The target is a DNA-binding response regulator from an unclassified Alcanivorax, possibly one domain of it.

Target sequence: MKMPARLLVIEDDSVLSGHLLDYFSERHYLVSVCAEGPAGLDAATAGDYDLVLLDILLPGLNGLELLNALRQQSSVPVIVVSALGDEQARIQGLINGADDYLPKPFSMAELAVRVDAVCAGTGASGRAAMGISG

Starting nanobody binder, numbered sequentially: QVQLVETGGGSVQAGDSLTLSCAASERISSIQAIGWYRQVPGKEREPVAALHVLTDKANYADSVEGRFTISRDNAKNTMYLRMSSLKPEDTAVYYCAAAVLDPRKRLLDYWGQGTQVTVSS

A model of the two together, with the target as the first chain:
Amino acid sequence: MKMPARLLVIEDDSVLSGHLLDYFSERHYLVSVCAEGPAGLDAATAGDYDLVLLDILLPGLNGLELLNALRQQSSVPVIVVSALGDEQARIQGLINGADDYLPKPFSMAELAVRVDAVCAGTGASGRAAMGISG
Amino acid sequence: QVQLVETGGGSVQAGDSLTLSCAASERISSIQAIGWYRQVPGKEREPVAALHVLTDKANYADSVEGRFTISRDNAKNTMYLRMSSLKPEDTAVYYCAAAVLDPRKRLLDYWGQGTQVTVSS
């Protein structure tokens, strides 16, 4: 048992982000939502999150550029979520340092399995071991 | 800036009940999760109970399930840990903790100073 795992959602579609917030809050996650790339990068870098869900199709800032910038300062797990479903986009996300890639549309159940798997590994090795270190 | 202050610790006998309180300096609405941890000297601090503020759902460590209850009172900015059927192995320093979402969307942890609970057989 530990404090709830912390999920940052960087997604401009308020309907989708609202669904993600509700779904994962009911699964005992603390969920925060950023609708804009720059604010999302700041939160992911400065915040103490266990996982970032990143939509690479964001207004104003390319999500792959966000991922590159994040990786200069943090190893926080990232699952990329995108309507760009072609193989090349998927491969580029993984090269830029994503831990997983999930094309839209996706079921919440499929995403949850991936989120749970990533957060179980992170929680065991890092912040949750002491509950103090974040 | 959130500040947390625990009260209610003390010495009791096995089988007794005790309620710990944790007063928060800010309204609970900025707090996303509330928790209680405990630490026995020479061991790592361990989670005991957590409350998800948005859903009002609680989780407990297996060792305290059914004996301990976490709750909160929004009007008083206070959370509680009601401990019943206390055992000597519940002896520890108990800490309250909160995860707070700031305006920059950072989740920050705040801790109380701890309160001693001693359970004699």
């Amino acid at each position: 048992m530990k404090m709830p795992a912390r999920l940052l959602v960087i997604e401009d579609d308020s309907v989708l982000s609202g669904h993600l917030l509700d779904y994962f809050s009911e699964r005992h996650y603390l969920v925060s939502v950023c609708a804009e790339g720059p604010a999302g990068l700041d939160a992911a870098t400065a915040g103490d999150y266990d996982l970032v869900l990143l939509d690479i199709l964001l207004p104003g800032l390319n999500g792959l550029e966000l991922l590159n910038a994040l990786r200069q300062q943090s190893s926080v797990p990232v699952i990329v979520v995108s309507a760009l479903g072609d193989e090349q986009a998927r491969i580029q996300g993984l090269i830029n340092g994503a831990d997983d890639y999930l094309p839209k549309p996706f079921s919440m159940a499929e995403l949850a399995v991936r989120v749970d798997a990533v957060c179980a590994g992170t929680g065991a090795s890092g912040r949750a071991a002491m509950g103090i270190s974040g | 800036q959130v500040q947390l202050v625990e009260t209610g610790g003390g010495s009791v006998q096995a089988g007794d009940s005790l309620t710990l309180s944790c007063a928060a300096s800010e309204r609970i609405s900025s707090i996303q999760a509330i928790g209680w941890y405990r630490q026995v000297p020479g061991k790592e601090r361990e989670p005991v109970a957590a409350l998800h503020v948005l859903t009002d759902k609680a989780n407990y460590a297996d060792s305290v399930e059914g004996r301990f209850t976490i709750s909160r009172d929004n009007a008083k900015n206070t959370m509680y840990l009601r401990m019943s059927s206390l055992k000597p192995e519940d002896t520890a320093v108990y800490y309250c903790a909160a995860a707070v979402l700031d305006p920059r969307k950072r989740l920050l942890d705040y801790w109380g100073q701890g309160t001693q609970v001693t359970v004699s057989s």

All structures and binding outcomes here come from computed predictions, not measurements.

## Step 1

The binder's Leu54 grazes target Leu21 and Ser25, and its Arg104 forms a salt bridge with target Asp42. Is binding gained or reduced with leucine 54 to threonine and arginine 104 to valine?

Prediction: Greatly reduced. No reliable complex emerges, so the starting binder remains the working design. Valine cannot pair with Asp42, which may contribute.

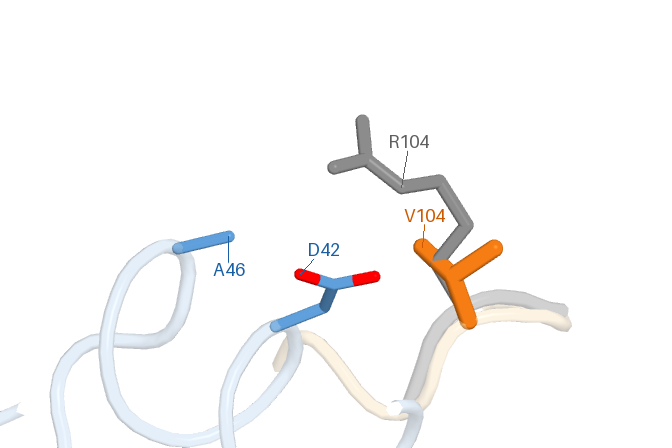
Arginine 104 to valine near target Asp42 and Ala46, with the old side chain gray, the new one orange and target residues blue. Throughout, dashed lines are the polar contacts of just the one model drawn; the text counts only contacts that most of the models share.

## Step 2

Binder Leu54 brushes target Leu21 and Ser25, while binder Arg106 rests on target Ala46 and Gly47. How do leucine 54 to phenylalanine and arginine 106 to aspartate alter the interaction?

Prediction: It is strongly diminished, with no dependable pose. Aspartate may be unwelcome near the target's acidic Asp42 and Asp48, or the ring may crowd the helix.

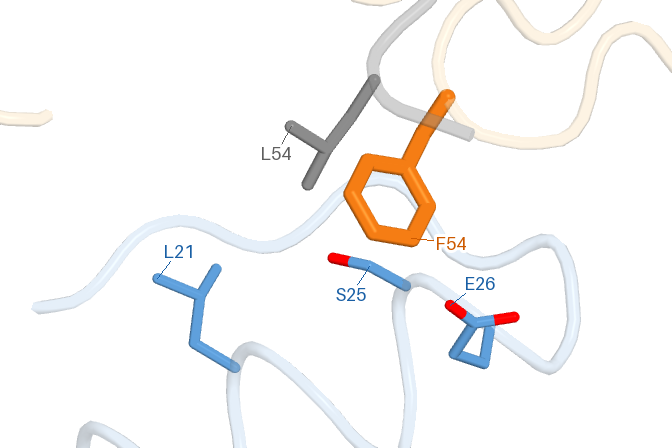
Leucine 54 to phenylalanine beside target Leu21, Ser25 and Glu26.

## Step 3

Binder Ala33 contacts target Pro4 and Leu30. Binder His52 lies against target Ser25, His28 and Leu30 and hydrogen-bonds to the Tyr29 backbone. What happens to binding with alanine 33 to glycine and histidine 52 to asparagine?

Prediction: It probably deteriorates sharply. The binder shifts, Gly33 only skims Leu30, and Asn52 keeps the hydrogen bond without the packing. That bond alone seems insufficient.

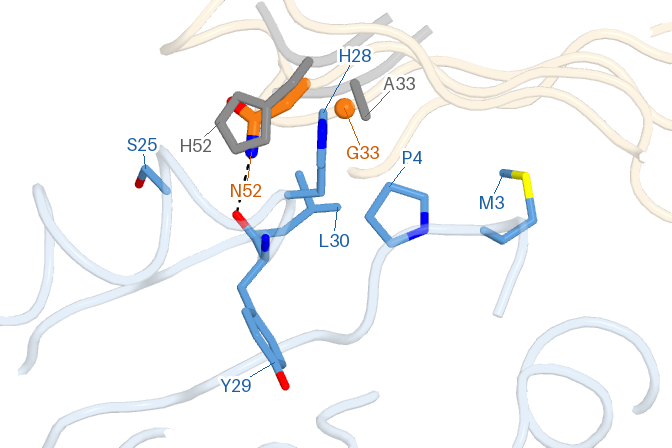
Histidine 52 to asparagine and alanine 33 to glycine, with target Pro4, Ser25, His28, Tyr29 and Leu30.

## Step 4

Binder Gln32 rests on target Leu30, and binder Ala50 just reaches target residues 1–4 and His28. Is binding gained or reduced with glutamine 32 to arginine and alanine 50 to tyrosine?

Prediction: Gained, and both enter the working design. Tyr50 packs against target Met1, Met3 and Pro4, binder Tyr37 picks up target Met130, and Arg32 only grazes Leu30. The ring plausibly fills a nonpolar gap, though neither substitution is tried alone.

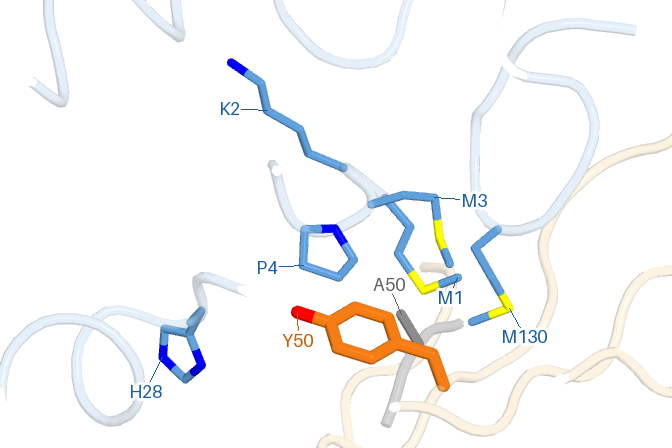
Alanine 50 to tyrosine among target Met1, Met3, Pro4 and His28.

## Step 5

Binder Arg32 skims target Leu30, and binder His52 contacts target Ser25, His28, Leu30 and the Tyr29 backbone. State how arginine 32 to threonine and histidine 52 to tyrosine alter the interaction.

Prediction: It is severely diminished, and no credible pose remains. Tyrosine may be too long to preserve histidine's fit and hydrogen bond.

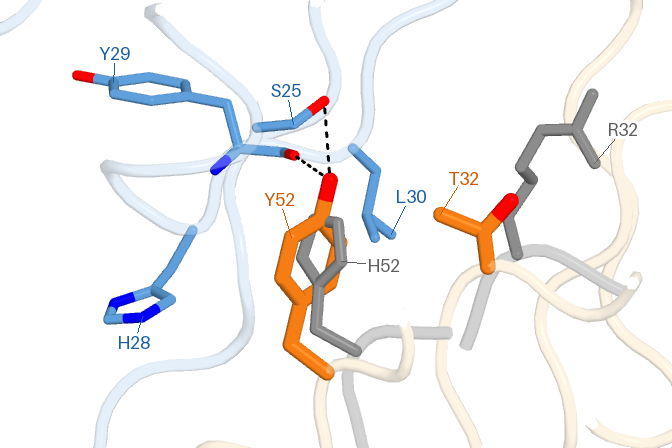
Histidine 52 to tyrosine and arginine 32 to threonine, near target Ser25, His28, Tyr29 and Leu30.

## Step 6

Binder Ala99 lightly touches target Arg6, Leu30 and Met130, while binder Leu107 sits on target Arg6, Leu30 and Tyr49. What happens to binding with alanine 99 to leucine and leucine 107 to glutamate?

Prediction: It probably falls steeply. Leu99 gains packing on Leu30, but Glu107 makes no lasting contact and binder Arg104 loses its salt bridge. Despite Arg6, this patch appears to prefer a nonpolar partner.

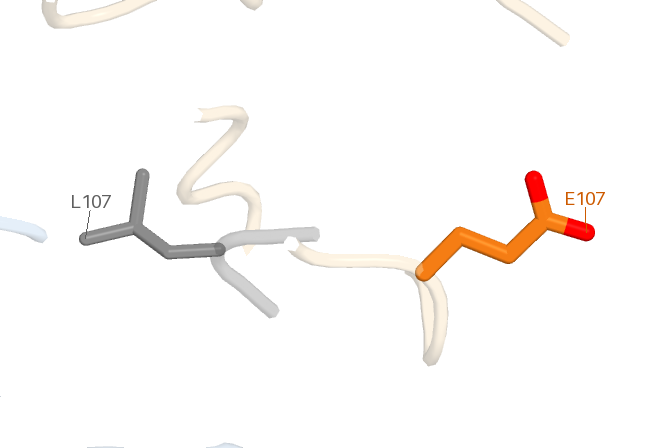
Leucine 107 to glutamate, with the old binder laid onto the new pose and no target residue near enough to draw.

## Step 7

Binder Leu101 brushes target Ser32 and Tyr49, and binder Arg104 pairs with target Asp42. Is binding gained or reduced with leucine 101 to tryptophan and arginine 104 to proline?

Prediction: Greatly reduced, leaving no trustworthy complex. Proline removes the charge and constrains the CDR3 loop, while tryptophan adds bulk. Either could be responsible.

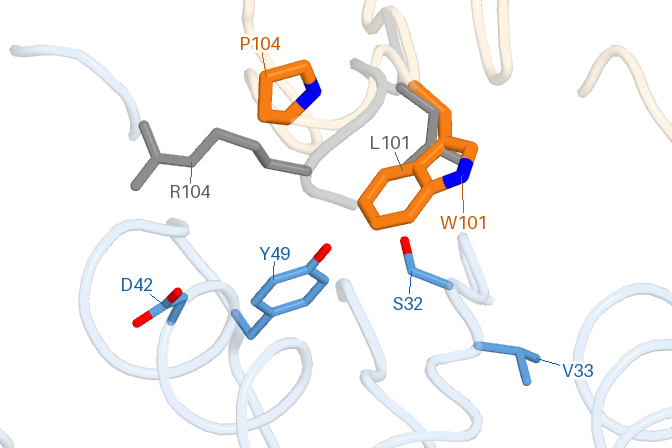
Leucine 101 to tryptophan and arginine 104 to proline, near target Ser32, Asp42 and Tyr49.

## Step 8

Binder Lys105 touches target Cys34 and hydrogen-bonds through its backbone to target Tyr49. Binder Leu107 lies on target Arg6, Leu30 and Tyr49. How do lysine 105 to valine and leucine 107 to phenylalanine alter the interaction?

Prediction: It is enhanced, and both are carried forward. Val105 keeps the backbone bond. Phe107 retains leucine's partners and adds packing and a backbone hydrogen bond with target Asp48. The loop may sit more snugly, but the credit cannot be divided.

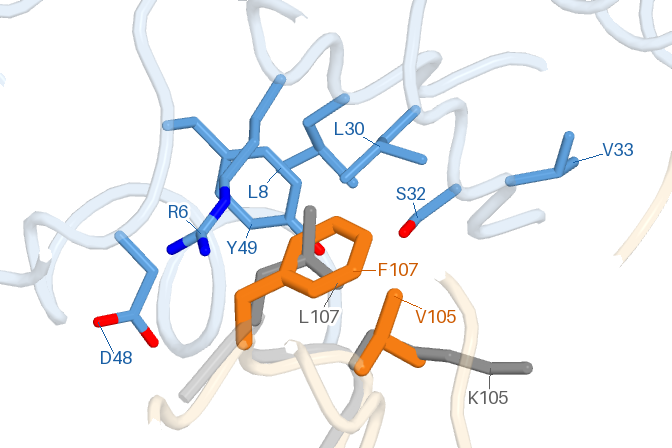
Leucine 107 to phenylalanine and lysine 105 to valine, with target Arg6, Leu30, Asp48 and Tyr49.

## Step 9

Binder Arg32 grazes target Leu30, and binder Phe107 covers target Arg6, Leu30, Asp48 and Tyr49. What happens to binding with arginine 32 to valine and phenylalanine 107 to arginine?

Prediction: It probably deteriorates drastically, as no convincing pose forms. A likely cause is positive charge placed beside Arg6, where nonpolar packing had been.

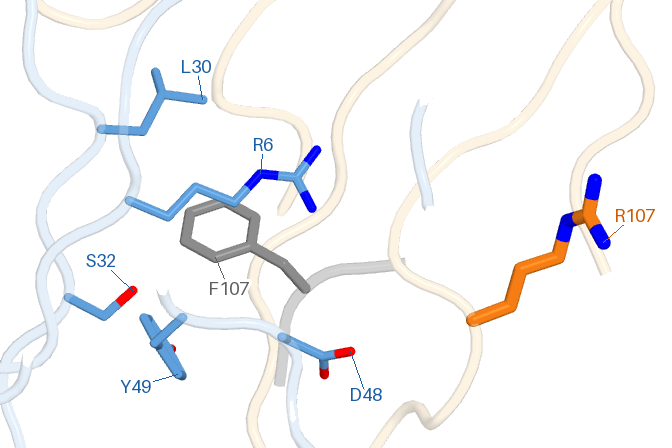
Phenylalanine 107 to arginine, overlaid on the earlier pose, near target Arg6, Leu30, Asp48 and Tyr49.

## Step 10

Binder Asn59 just reaches target Met1, and binder Asp109 forms a salt bridge with target Arg6. Is binding gained or reduced with asparagine 59 to tyrosine and aspartate 109 to isoleucine?

Prediction: Greatly reduced. Tyr59 meets target His28, but Ile109 only brushes its neighbors, and the binder shifts, loosening its hold on target Met3. The salt bridge may have helped fix its orientation.

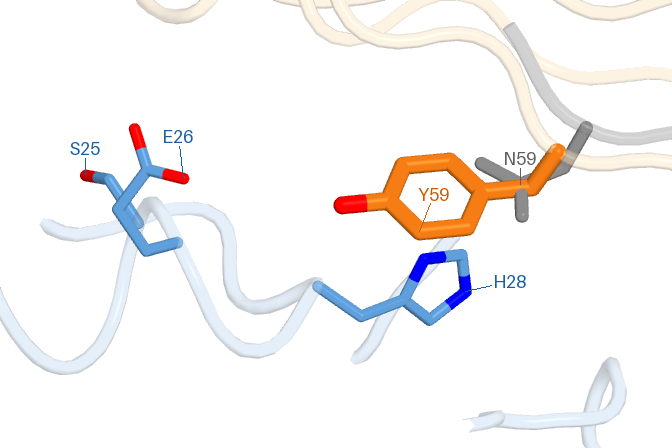
Asparagine 59 to tyrosine near target Ser25, Glu26 and His28.

## Step 11

Binder Gly35 has no consistent target contact, and binder Arg106 rests on target Ala46 and Asp48. State how glycine 35 to serine and arginine 106 to tyrosine alter the interaction.

Prediction: It is enhanced, and both join the working design. Tyr106 spreads over target Asp42, Ala43, Ala46 and Gly47, while Ser35 grazes target Met3. Small helix residues plausibly offer a flat seat for the ring, although serine may contribute too.

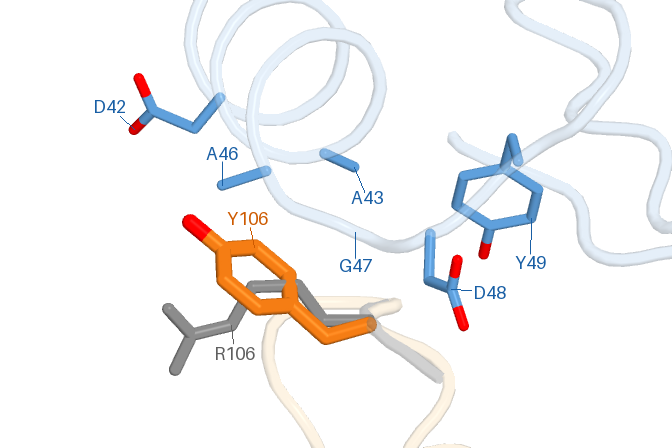
Arginine 106 to tyrosine against target Asp42, Ala43, Ala46 and Gly47.

## Step 12

Binder Tyr50 contacts target Met1, Met3, Pro4 and His28, and binder Leu101 touches target Ser32. What happens to binding with tyrosine 50 to methionine and leucine 101 to phenylalanine?

Prediction: It probably drops sharply, with no reliable pose. Flexible methionine may replace the ring poorly, or position 101 may lack room.

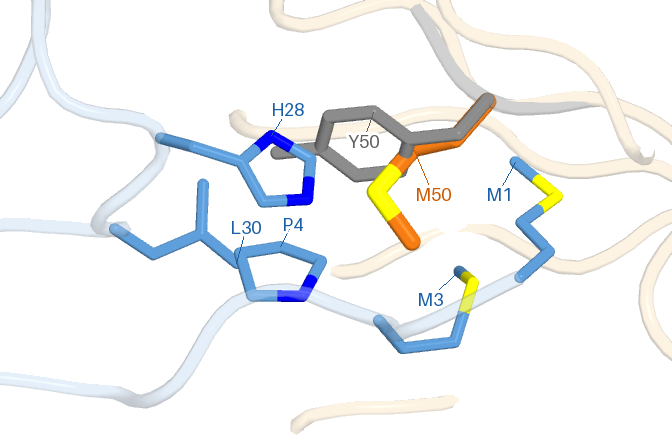
Tyrosine 50 to methionine, overlaid on the earlier pose, near target Met1, Met3, Pro4 and His28.

## Step 13

Binder Thr55 lies on target Ser25 and Glu26. Binder Phe107 contacts target Arg6, Leu30 and Tyr49, with a backbone-to-backbone hydrogen bond to Gly47. Is binding gained or reduced with threonine 55 to valine and phenylalanine 107 to leucine?

Prediction: Neither; it is about the same, and the working design stands. Both new residues keep the old contacts. This suggests that 55 needs no hydroxyl and that 107 needs nonpolar bulk, aromatic or not.

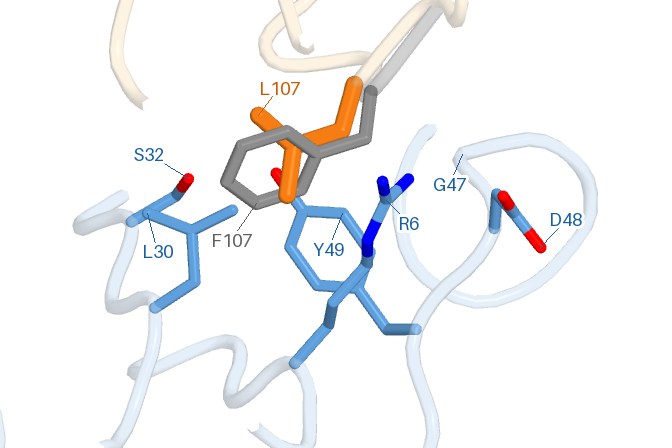
Phenylalanine 107 to leucine among target Arg6, Leu30, Gly47 and Tyr49.

## Step 14

Binder His52 holds target Ser25, Leu30 and the Tyr29 backbone, while binder Phe107 sits on target Arg6, Leu30 and Tyr49. How do histidine 52 to serine and phenylalanine 107 to glutamine alter the interaction?

Prediction: It is strongly diminished, without a dependable complex. Small serine and polar glutamine probably weaken packing around Leu30.

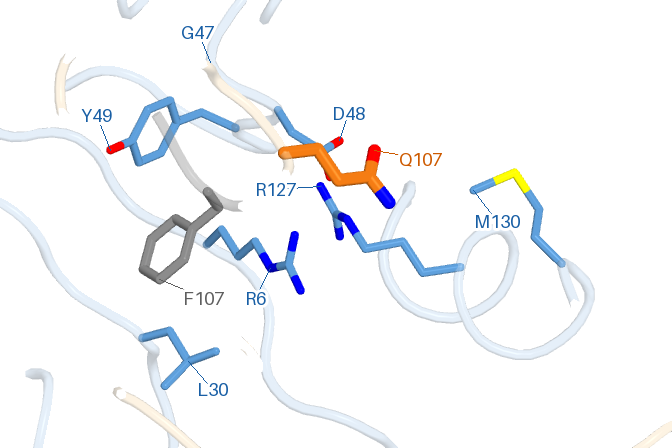
Phenylalanine 107 to glutamine, overlaid on the earlier pose, near target Arg6, Leu30 and Tyr49.

## Step 15

Binder Tyr50 contacts target Met1, Met3, Pro4 and His28, and the backbone of binder Val105 bonds to target Tyr49. What happens to binding with tyrosine 50 to histidine and valine 105 to leucine?

Prediction: It probably stays level, and neither is adopted. His50 gives up only Met1, while Leu105 keeps the bond and reaches target Cys34. A smaller ring seems adequate, unless the two effects cancel.

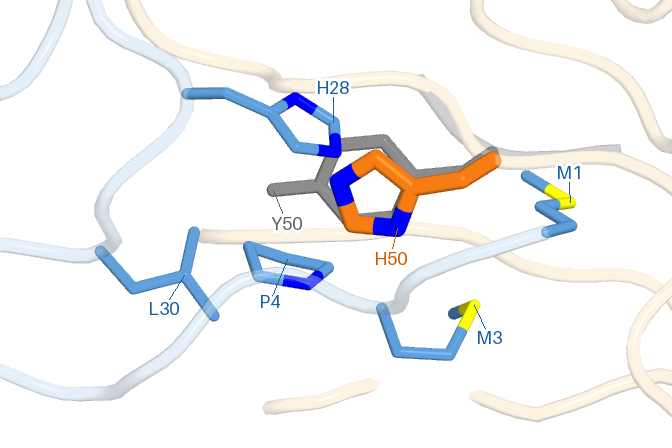
Tyrosine 50 to histidine beside target Met1, Met3, Pro4 and His28.

## Step 16

Binder Leu101 touches target Ser32, and binder Phe107 lies on target Arg6, Leu30 and Tyr49. Is binding gained or reduced with leucine 101 to arginine and phenylalanine 107 to glycine?

Prediction: Greatly reduced, with no credible pose. Glycine presumably leaves the nonpolar patch uncovered, and arginine may fit poorly at 101.

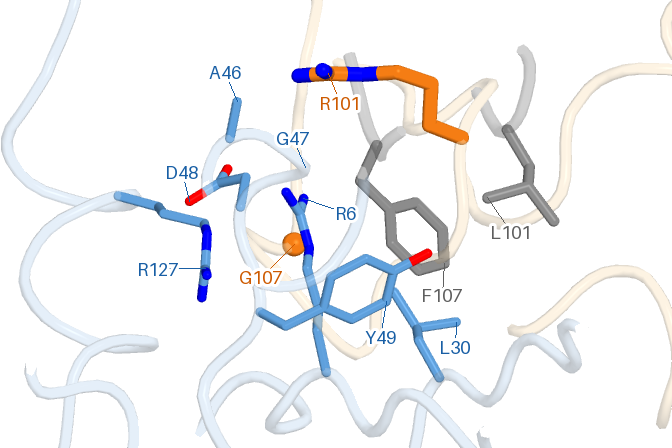
Phenylalanine 107 to glycine and leucine 101 to arginine, overlaid on the earlier pose, near target Arg6, Leu30 and Tyr49.

## What the predictions favor

The best design comes from step 11 and carries Arg32, Ser35, Tyr50, Val105, Tyr106 and Phe107. It is predicted to bind far better than the start, with a confidently modelled interface.

Final sequence: QVQLVETGGGSVQAGDSLTLSCAASERISSIRAISWYRQVPGKEREPVAYLHVLTDKANYADSVEGRFTISRDNAKNTMYLRMSSLKPEDTAVYYCAAAVLDPRVYFLDYWGQGTQVTVSS

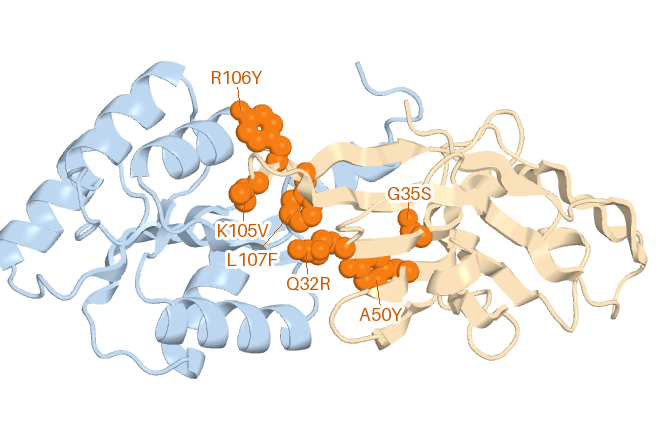
The final complex, with the target pale blue, the binder pale orange and side chains that differ from the start as orange spheres.

Because substitutions come in pairs, single-position preferences are inferences. The predictions favor a ring at binder position 50 against the target's N-terminus, tyrosine at 106 over target Ala43 and Ala46, and phenylalanine or leucine at 107 on target Arg6, Leu30 and Tyr49. They also favor keeping binder His52, which combines packing with a backbone hydrogen bond, and binder Asp109, which pairs with target Arg6. Binder Lys57 and Asn59 add polar links to target Glu26 and His28. Position 55 accepts threonine or valine, and 105, which bonds through its backbone, accepts valine or leucine.

The predictions argue against charged or polar residues or glycine at 107, aspartate at 106, and larger side chains at 101. Replacing Arg104 also accompanies weaker modelled binding, although its salt bridge is not among the final contacts.